# Side-chain swaps in a minibinder for a helix-hairpin-helix protein

The target was a helix-hairpin-helix DNA-binding motif class 1 domain-containing protein from a marine sediment metagenome, possibly just one domain of it.

Target sequence: MVGFVDAADKDFFLKLLGVSGISIKIALSALSIYSGEELKRIIANREVDMLKRIPGIGIKLAERMILELKDKLEEYKVRGAELAGLAENEKIYEVKQALKTLGYGSREISKAISKLSIDVIEREKIENILKIALKEI

Starting binder, 85 residues: ELIEAFAELYAFFSGSPTRRVLLILLILALALIQDDSDDGDSERHRRIIRRIIRVAERIIRRENLSSPPRRAARRFIRALKREIA

All structures and outcomes here were computed, and none was measured.

Initially, binder helices 2 and 3 covered a largely nonpolar patch formed by the target's A98, T101, L102, L130 and L134. At its edges, binder R20 and D35 made salt bridges with target E94 and K131. Each variant was built on, and compared with, the best design so far, called the template.

## H45→Y

With H45→Y, the binder was predicted to bind about as strongly as before. The histidine, in helix 3, had no stable contact, and the tyrosine only grazed target K135 as the binder repositioned. The larger ring apparently added little, and the template stayed.

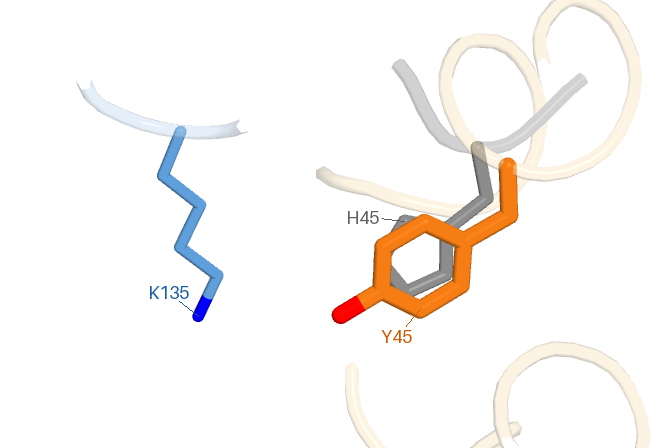
H45→Y beside target K135, with the old side chain gray, the new one orange and target residues blue. Here and below, any dashes link polar atoms that lie close in one sampled model; the description keeps to bonds found in a majority of the models.

## V21→T + I27→L

V21→T + I27→L probably tightened binding, by the model's estimate. Both lay in helix 2. Threonine, valine's polar look-alike, kept the contact with target T101, while leucine kept target E127 and also reached target L14. In the adjusted pose, binder R20 gained the target's E82 and L83, and binder L28 gained L134. Better seating of the helix may explain the result, though neither swap was tested alone. Both entered the template.

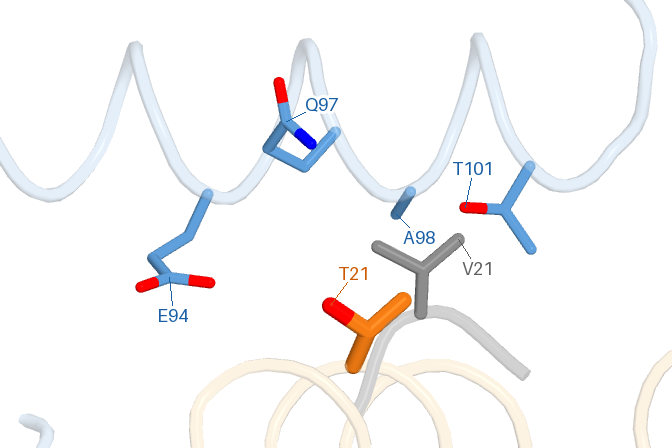
V21→T near target E94, Q97, A98 and T101.

## A31→S + I48→V + K81→E

For A31→S + I48→V + K81→E, the predicted call was stronger binding. In helix 2, serine's hydroxyl turned a glancing contact with target K131 into a hydrogen bond. Valine kept helix 3 against target L134, and position 81 remained off the interface.

As the binder resettled, its R51 and R58 gained hydrogen bonds to target Y104 and the T101 backbone. Its R44 traded the target's L134 backbone for K135, while its R20 lost E82 and its I52 loosened from L102. The new hydrogen bonds plausibly outweighed the losses, and all three swaps were carried forward.

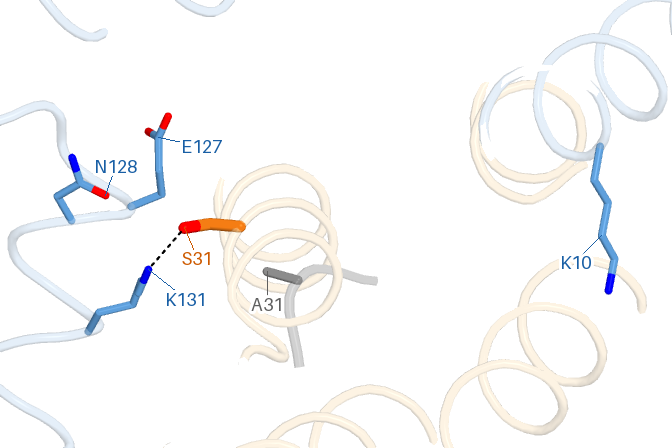
A31→S near target K10, E127, N128 and K131.

## L25→H

Given L25→H, the binder was expected to bind far less strongly. The leucine, in helix 2, had rested against target L102, and the variant could not be placed reliably. A polar ring probably suited this greasy patch poorly, since burying its nitrogens without partners is costly.

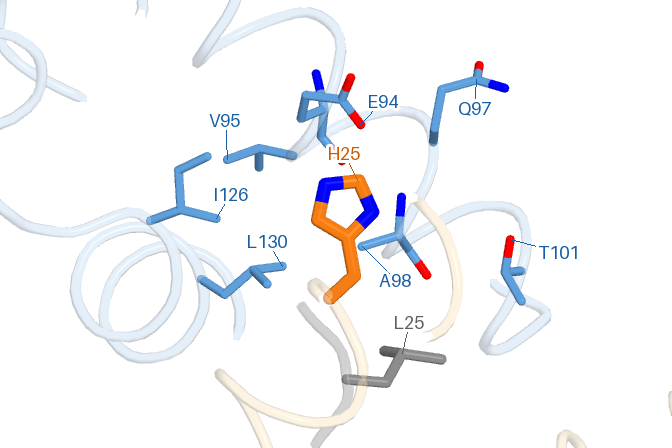
L25→H, laid onto the earlier design's pose, near target A98, T101, I126 and L130.

## P68→A

The model suggested that P68→A left the binder holding more tightly. The proline, in helix 4, had no lasting contact, whereas alanine sat against target D11 and hydrogen-bonded to it through the backbone. Proline lacks a backbone NH, so freeing that donor was a likely cause. Helix 1 also engaged in the new pose, with binder Y10 meeting target E75 and Y76, and binder A11 meeting L73. This became the template.

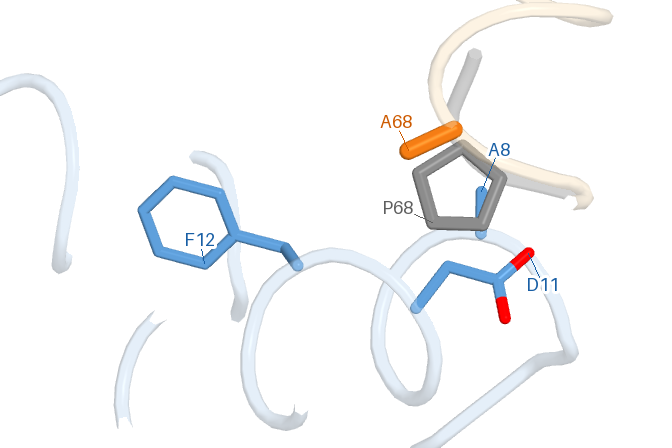
P68→A near target A8, D11 and F12, with the old binder laid onto the new pose.

## I52→V + V55→A + I59→K

The predicted effect of I52→V + V55→A + I59→K was much weaker binding. In helix 3, V52 leaned more firmly on target L102, but A55 lost that residue and kept only T101. Position 59 stayed out of contact. Helix 1 lost contacts with target E75 and Y76, so trimming helix 3 may have tipped the whole binder.

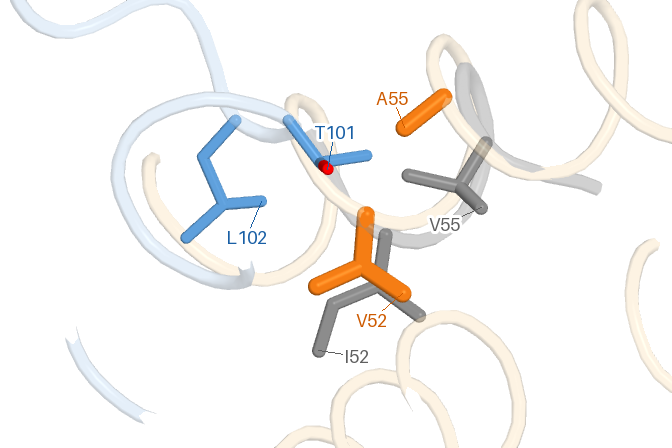
V55→A and I52→V near target T101 and L102, with the old binder laid onto the new pose.

## P17→E + R44→Y + A68→V

Edited by P17→E + R44→Y + A68→V, the binder was modelled as binding far less strongly. Glutamate gave up the loop proline's contact with target T101. Tyrosine added target L134 to K135, and valine kept its bond to target D11 while reaching A8. Losing the proline's contact and stiffness, or the arginine's charge, could have outweighed these gains.

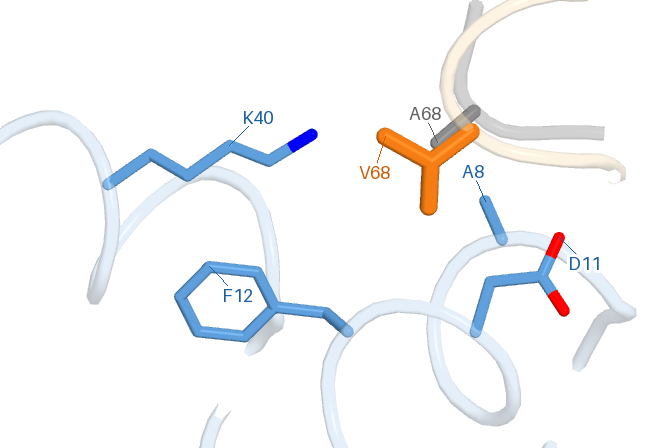
A68→V near target A8, D11, F12 and K40.

## G40→E + R44→F

G40→E + R44→F probably loosened binding greatly, according to the prediction. Position 40, in helix 3, made no contact either way. Phenylalanine spread across target K131, L134 and K135, where arginine had met only K135. However, binder A7 and Y10 left target Y76, suggesting that local packing came at a distant cost.

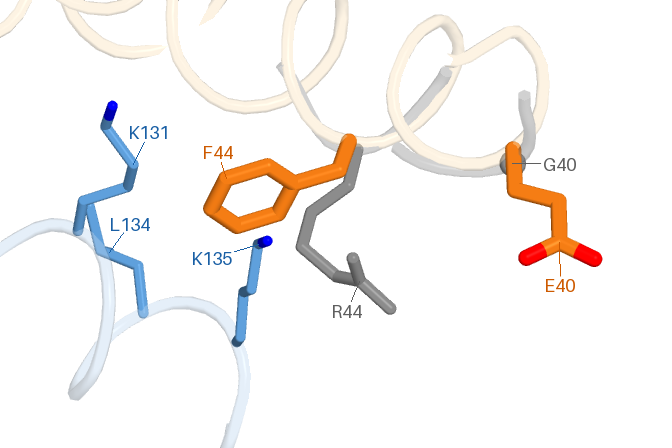
R44→F and G40→E, with target K131, L134 and K135 and the old binder laid onto the new pose.

## L32→F + S66→F + S67→N

For L32→F + S66→F + S67→N, the forecast was a large drop in binding. F32, in helix 2, added target L134 to K131. But S67 had hydrogen-bonded to target D11 through both backbone and side chain, and neither N67 nor the loop's F66 held that aspartate. Binder R19 also lost its salt bridge to target E75. Serine's short hydroxyl may have been hard to replace.

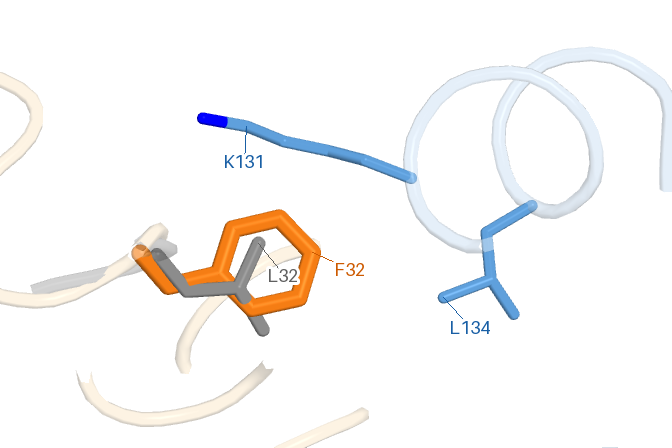
L32→F near target K131 and L134, with the old binder laid onto the new pose.

## R19→N + L27→K + R51→I

With R19→N + L27→K + R51→I, predicted binding was far weaker. Neutral N19 lost the salt bridge to target E75, while K27 still lay against target E127. I51 stayed on target L102 but could not reproduce arginine's hydrogen bonds to that residue's backbone and to Y104. These polar losses probably mattered, and helix 1 slipped too.

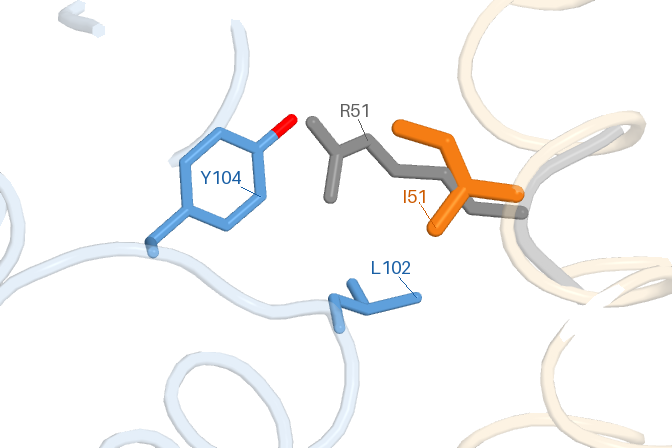
R51→I near target L102 and Y104, with the old binder laid onto the new pose.

## Y10→I + F12→E + R44→W

Y10→I + F12→E + R44→W likely left the binder much less tightly bound in the model. In helix 1, Y10 had covered target E75, Y76 and R79, and binder F12 had nestled among the target's F12, K15, K72 and L73. Neither replacement held a contact. Tryptophan spanned target K131, L134 and K135, but apparently could not offset losing those aromatic rings.

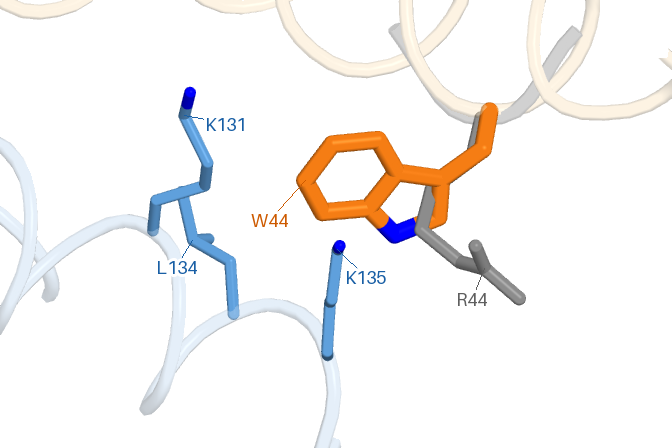
R44→W near target K131, L134 and K135, with the old binder laid onto the new pose.

## I49→V

The computed verdict on I49→V was sharply reduced binding. Neither side chain at this helix 3 position held the target, so direct contacts did not explain it. The binder moved, gaining contacts around target T101 and L102 but losing helix 1 contacts with E75 and Y76. The missing methyl group may have supported the binder's own fold.

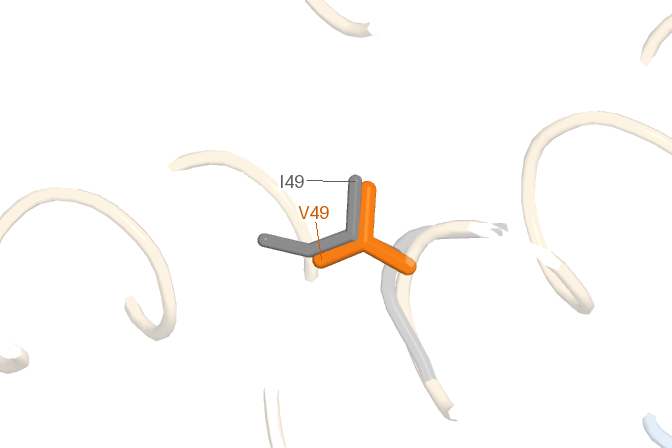
I49→V, with the old binder laid onto the new pose and no target residue close enough to draw.

## L23→K + L28→M + R51→A

After L23→K + L28→M + R51→A, the binder was expected to bind far less strongly. No trustworthy placement emerged. L23 had fitted against target Y76, R79, G80 and L83, and L28 against target L130 and L134. Lysine would bring positive charge beside R79, methionine would be more flexible, and alanine would forfeit R51's hydrogen bonds. Any of these could have contributed.

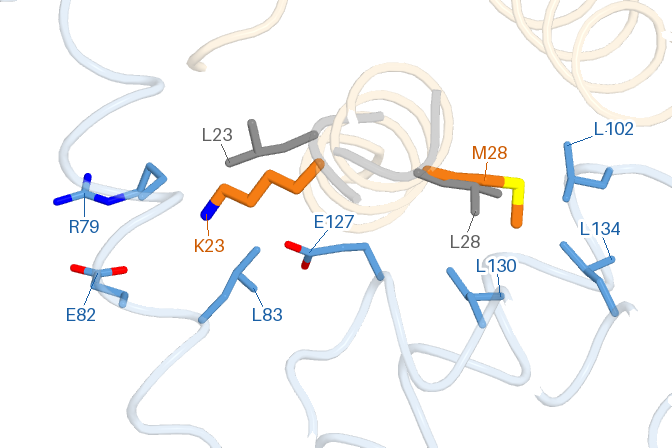
L28→M and L23→K, laid onto the earlier design's pose, near target R79, L83, L130 and L134.

## R44→F + E57→R

By the model's reckoning, R44→F + E57→R probably weakened binding greatly. Phenylalanine again covered target K131, L134 and K135, while position 57, in helix 3, remained unengaged. The altered pose cost helix 1 contacts and brought binder R19 near target R79, a potentially repulsive pairing.

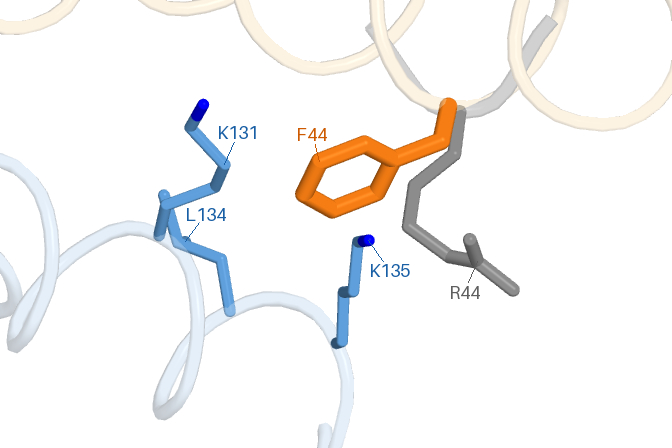
R44→F near target K131, L134 and K135, with the old binder laid onto the new pose.

## A11→E + R71→M

For A11→E + R71→M, the predicted call was weaker binding. Alanine had tucked against target K72 and L73, whereas glutamate only brushed target I24 as helix 1 moved. In helix 4, methionine lost arginine's faint contact with target A8. The alanine's niche may have been too tight for a longer, charged side chain.

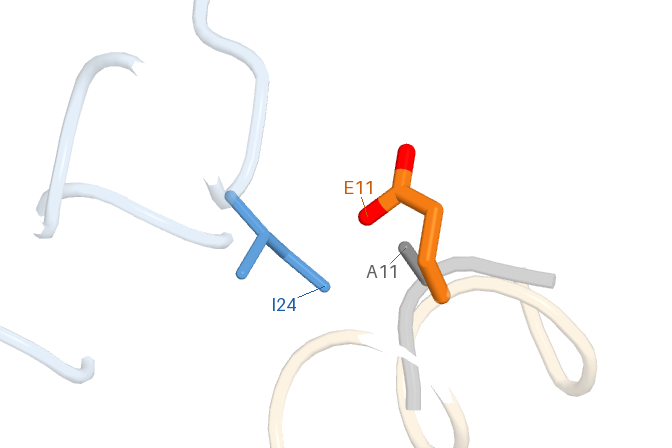
A11→E near target I24, with the old binder laid onto the new pose.

## I3→M + A11→I + S66→K

With I3→M + A11→I + S66→K, the binder was predicted to bind far less strongly. Position 3 moved from target Y76 to K10, F13 and L14, and position 11 from target K72 and L73 to I24. K66 lost serine's slight contact with target D11. Both larger residues tried at 11 accompanied a displaced helix 1, hinting that size mattered, though neither was tested alone.

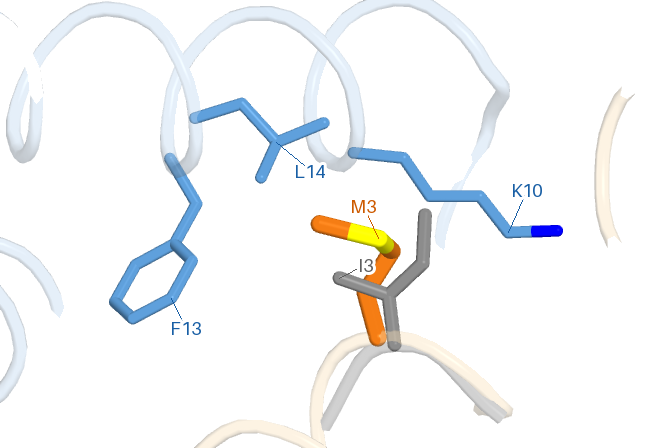
I3→M near target K10, F13 and L14, with the old binder laid onto the new pose.

## H45→Y on the current template

This time, the model suggested that H45→Y left binding much looser. Tyrosine again merely skimmed target K135, which explained little. Binder R19 and R20 gained salt bridges to target E82, but helix 1 lost contacts with E75 and Y76. A swap that was neutral in the starting design evidently disturbed this later arrangement.

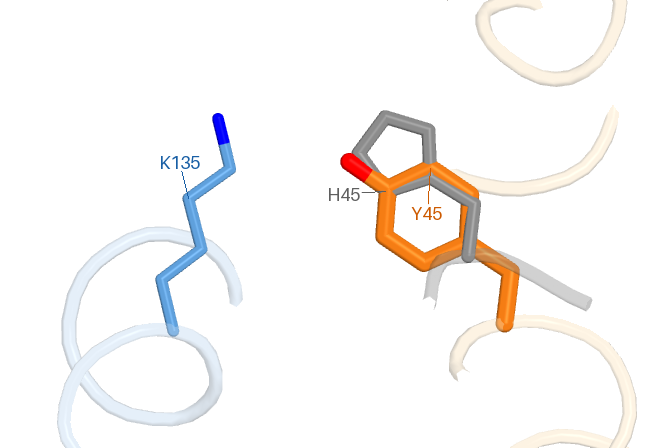
H45→Y beside target K135.

## R44→F

For R44→F alone, the prediction was greatly reduced binding. The ring again lay across target K131, L134 and K135, while binder A7 lost Y76 and binder Y10 lost E75 and R79. This swap was thus sufficient for a large predicted loss. Every variant with an aromatic residue here fared poorly, perhaps because flexible, charged arginine better suited the template's fit.

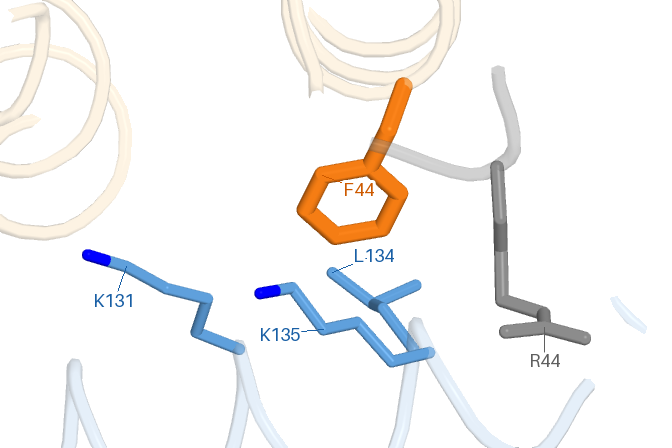
R44→F near target K131, L134 and K135.

## What the predictions favored

The best design carried V21→T + I27→L + A31→S + I48→V + P68→A + K81→E. It was predicted to bind far more strongly than the start, with a confidently modelled interface.

Final sequence: ELIEAFAELYAFFSGSPTRRTLLILLLLALSLIQDDSDDGDSERHRRVIRRIIRVAERIIRRENLSSAPRRAARRFIRALEREIA

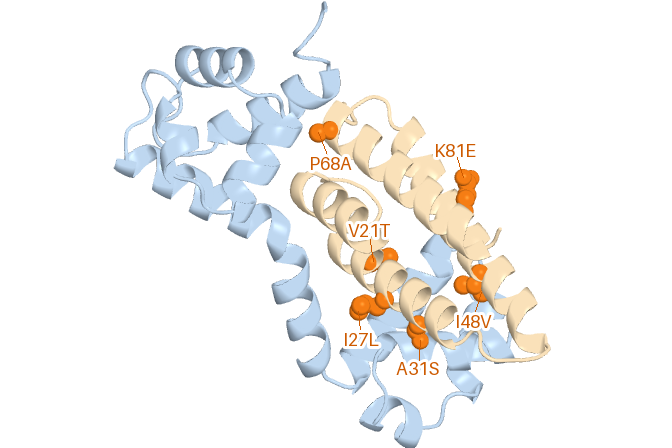
The final complex, with the target pale blue, the binder pale orange and side chains that differ from the start as orange spheres.

The predictions favored a nonpolar center, with binder L23, L25, L28, V48 and V55 covering the target's L83, L102, L130 and L134. Around it they favored polar partners: binder R19 for E75, R20 for E94, S31 and D35 for K131, and R51 and R58 for the stretch from T101 to Y104.

They also favored holding the target's more distant surfaces. That meant aromatic rings at binder positions 10 and 12, a small residue at 11, and serine at 67 with a free backbone NH at 68 facing target D11. Most of these preferences were inferred from contacts and combined swaps.

Single swaps gave the clearest warnings, against histidine at 25, phenylalanine at 44, valine at 49, proline at 68 and, in the final template, tyrosine at 45. More broadly, the predictions disfavored extra local packing that pulled helix 1 away from the target's L73, E75 and Y76.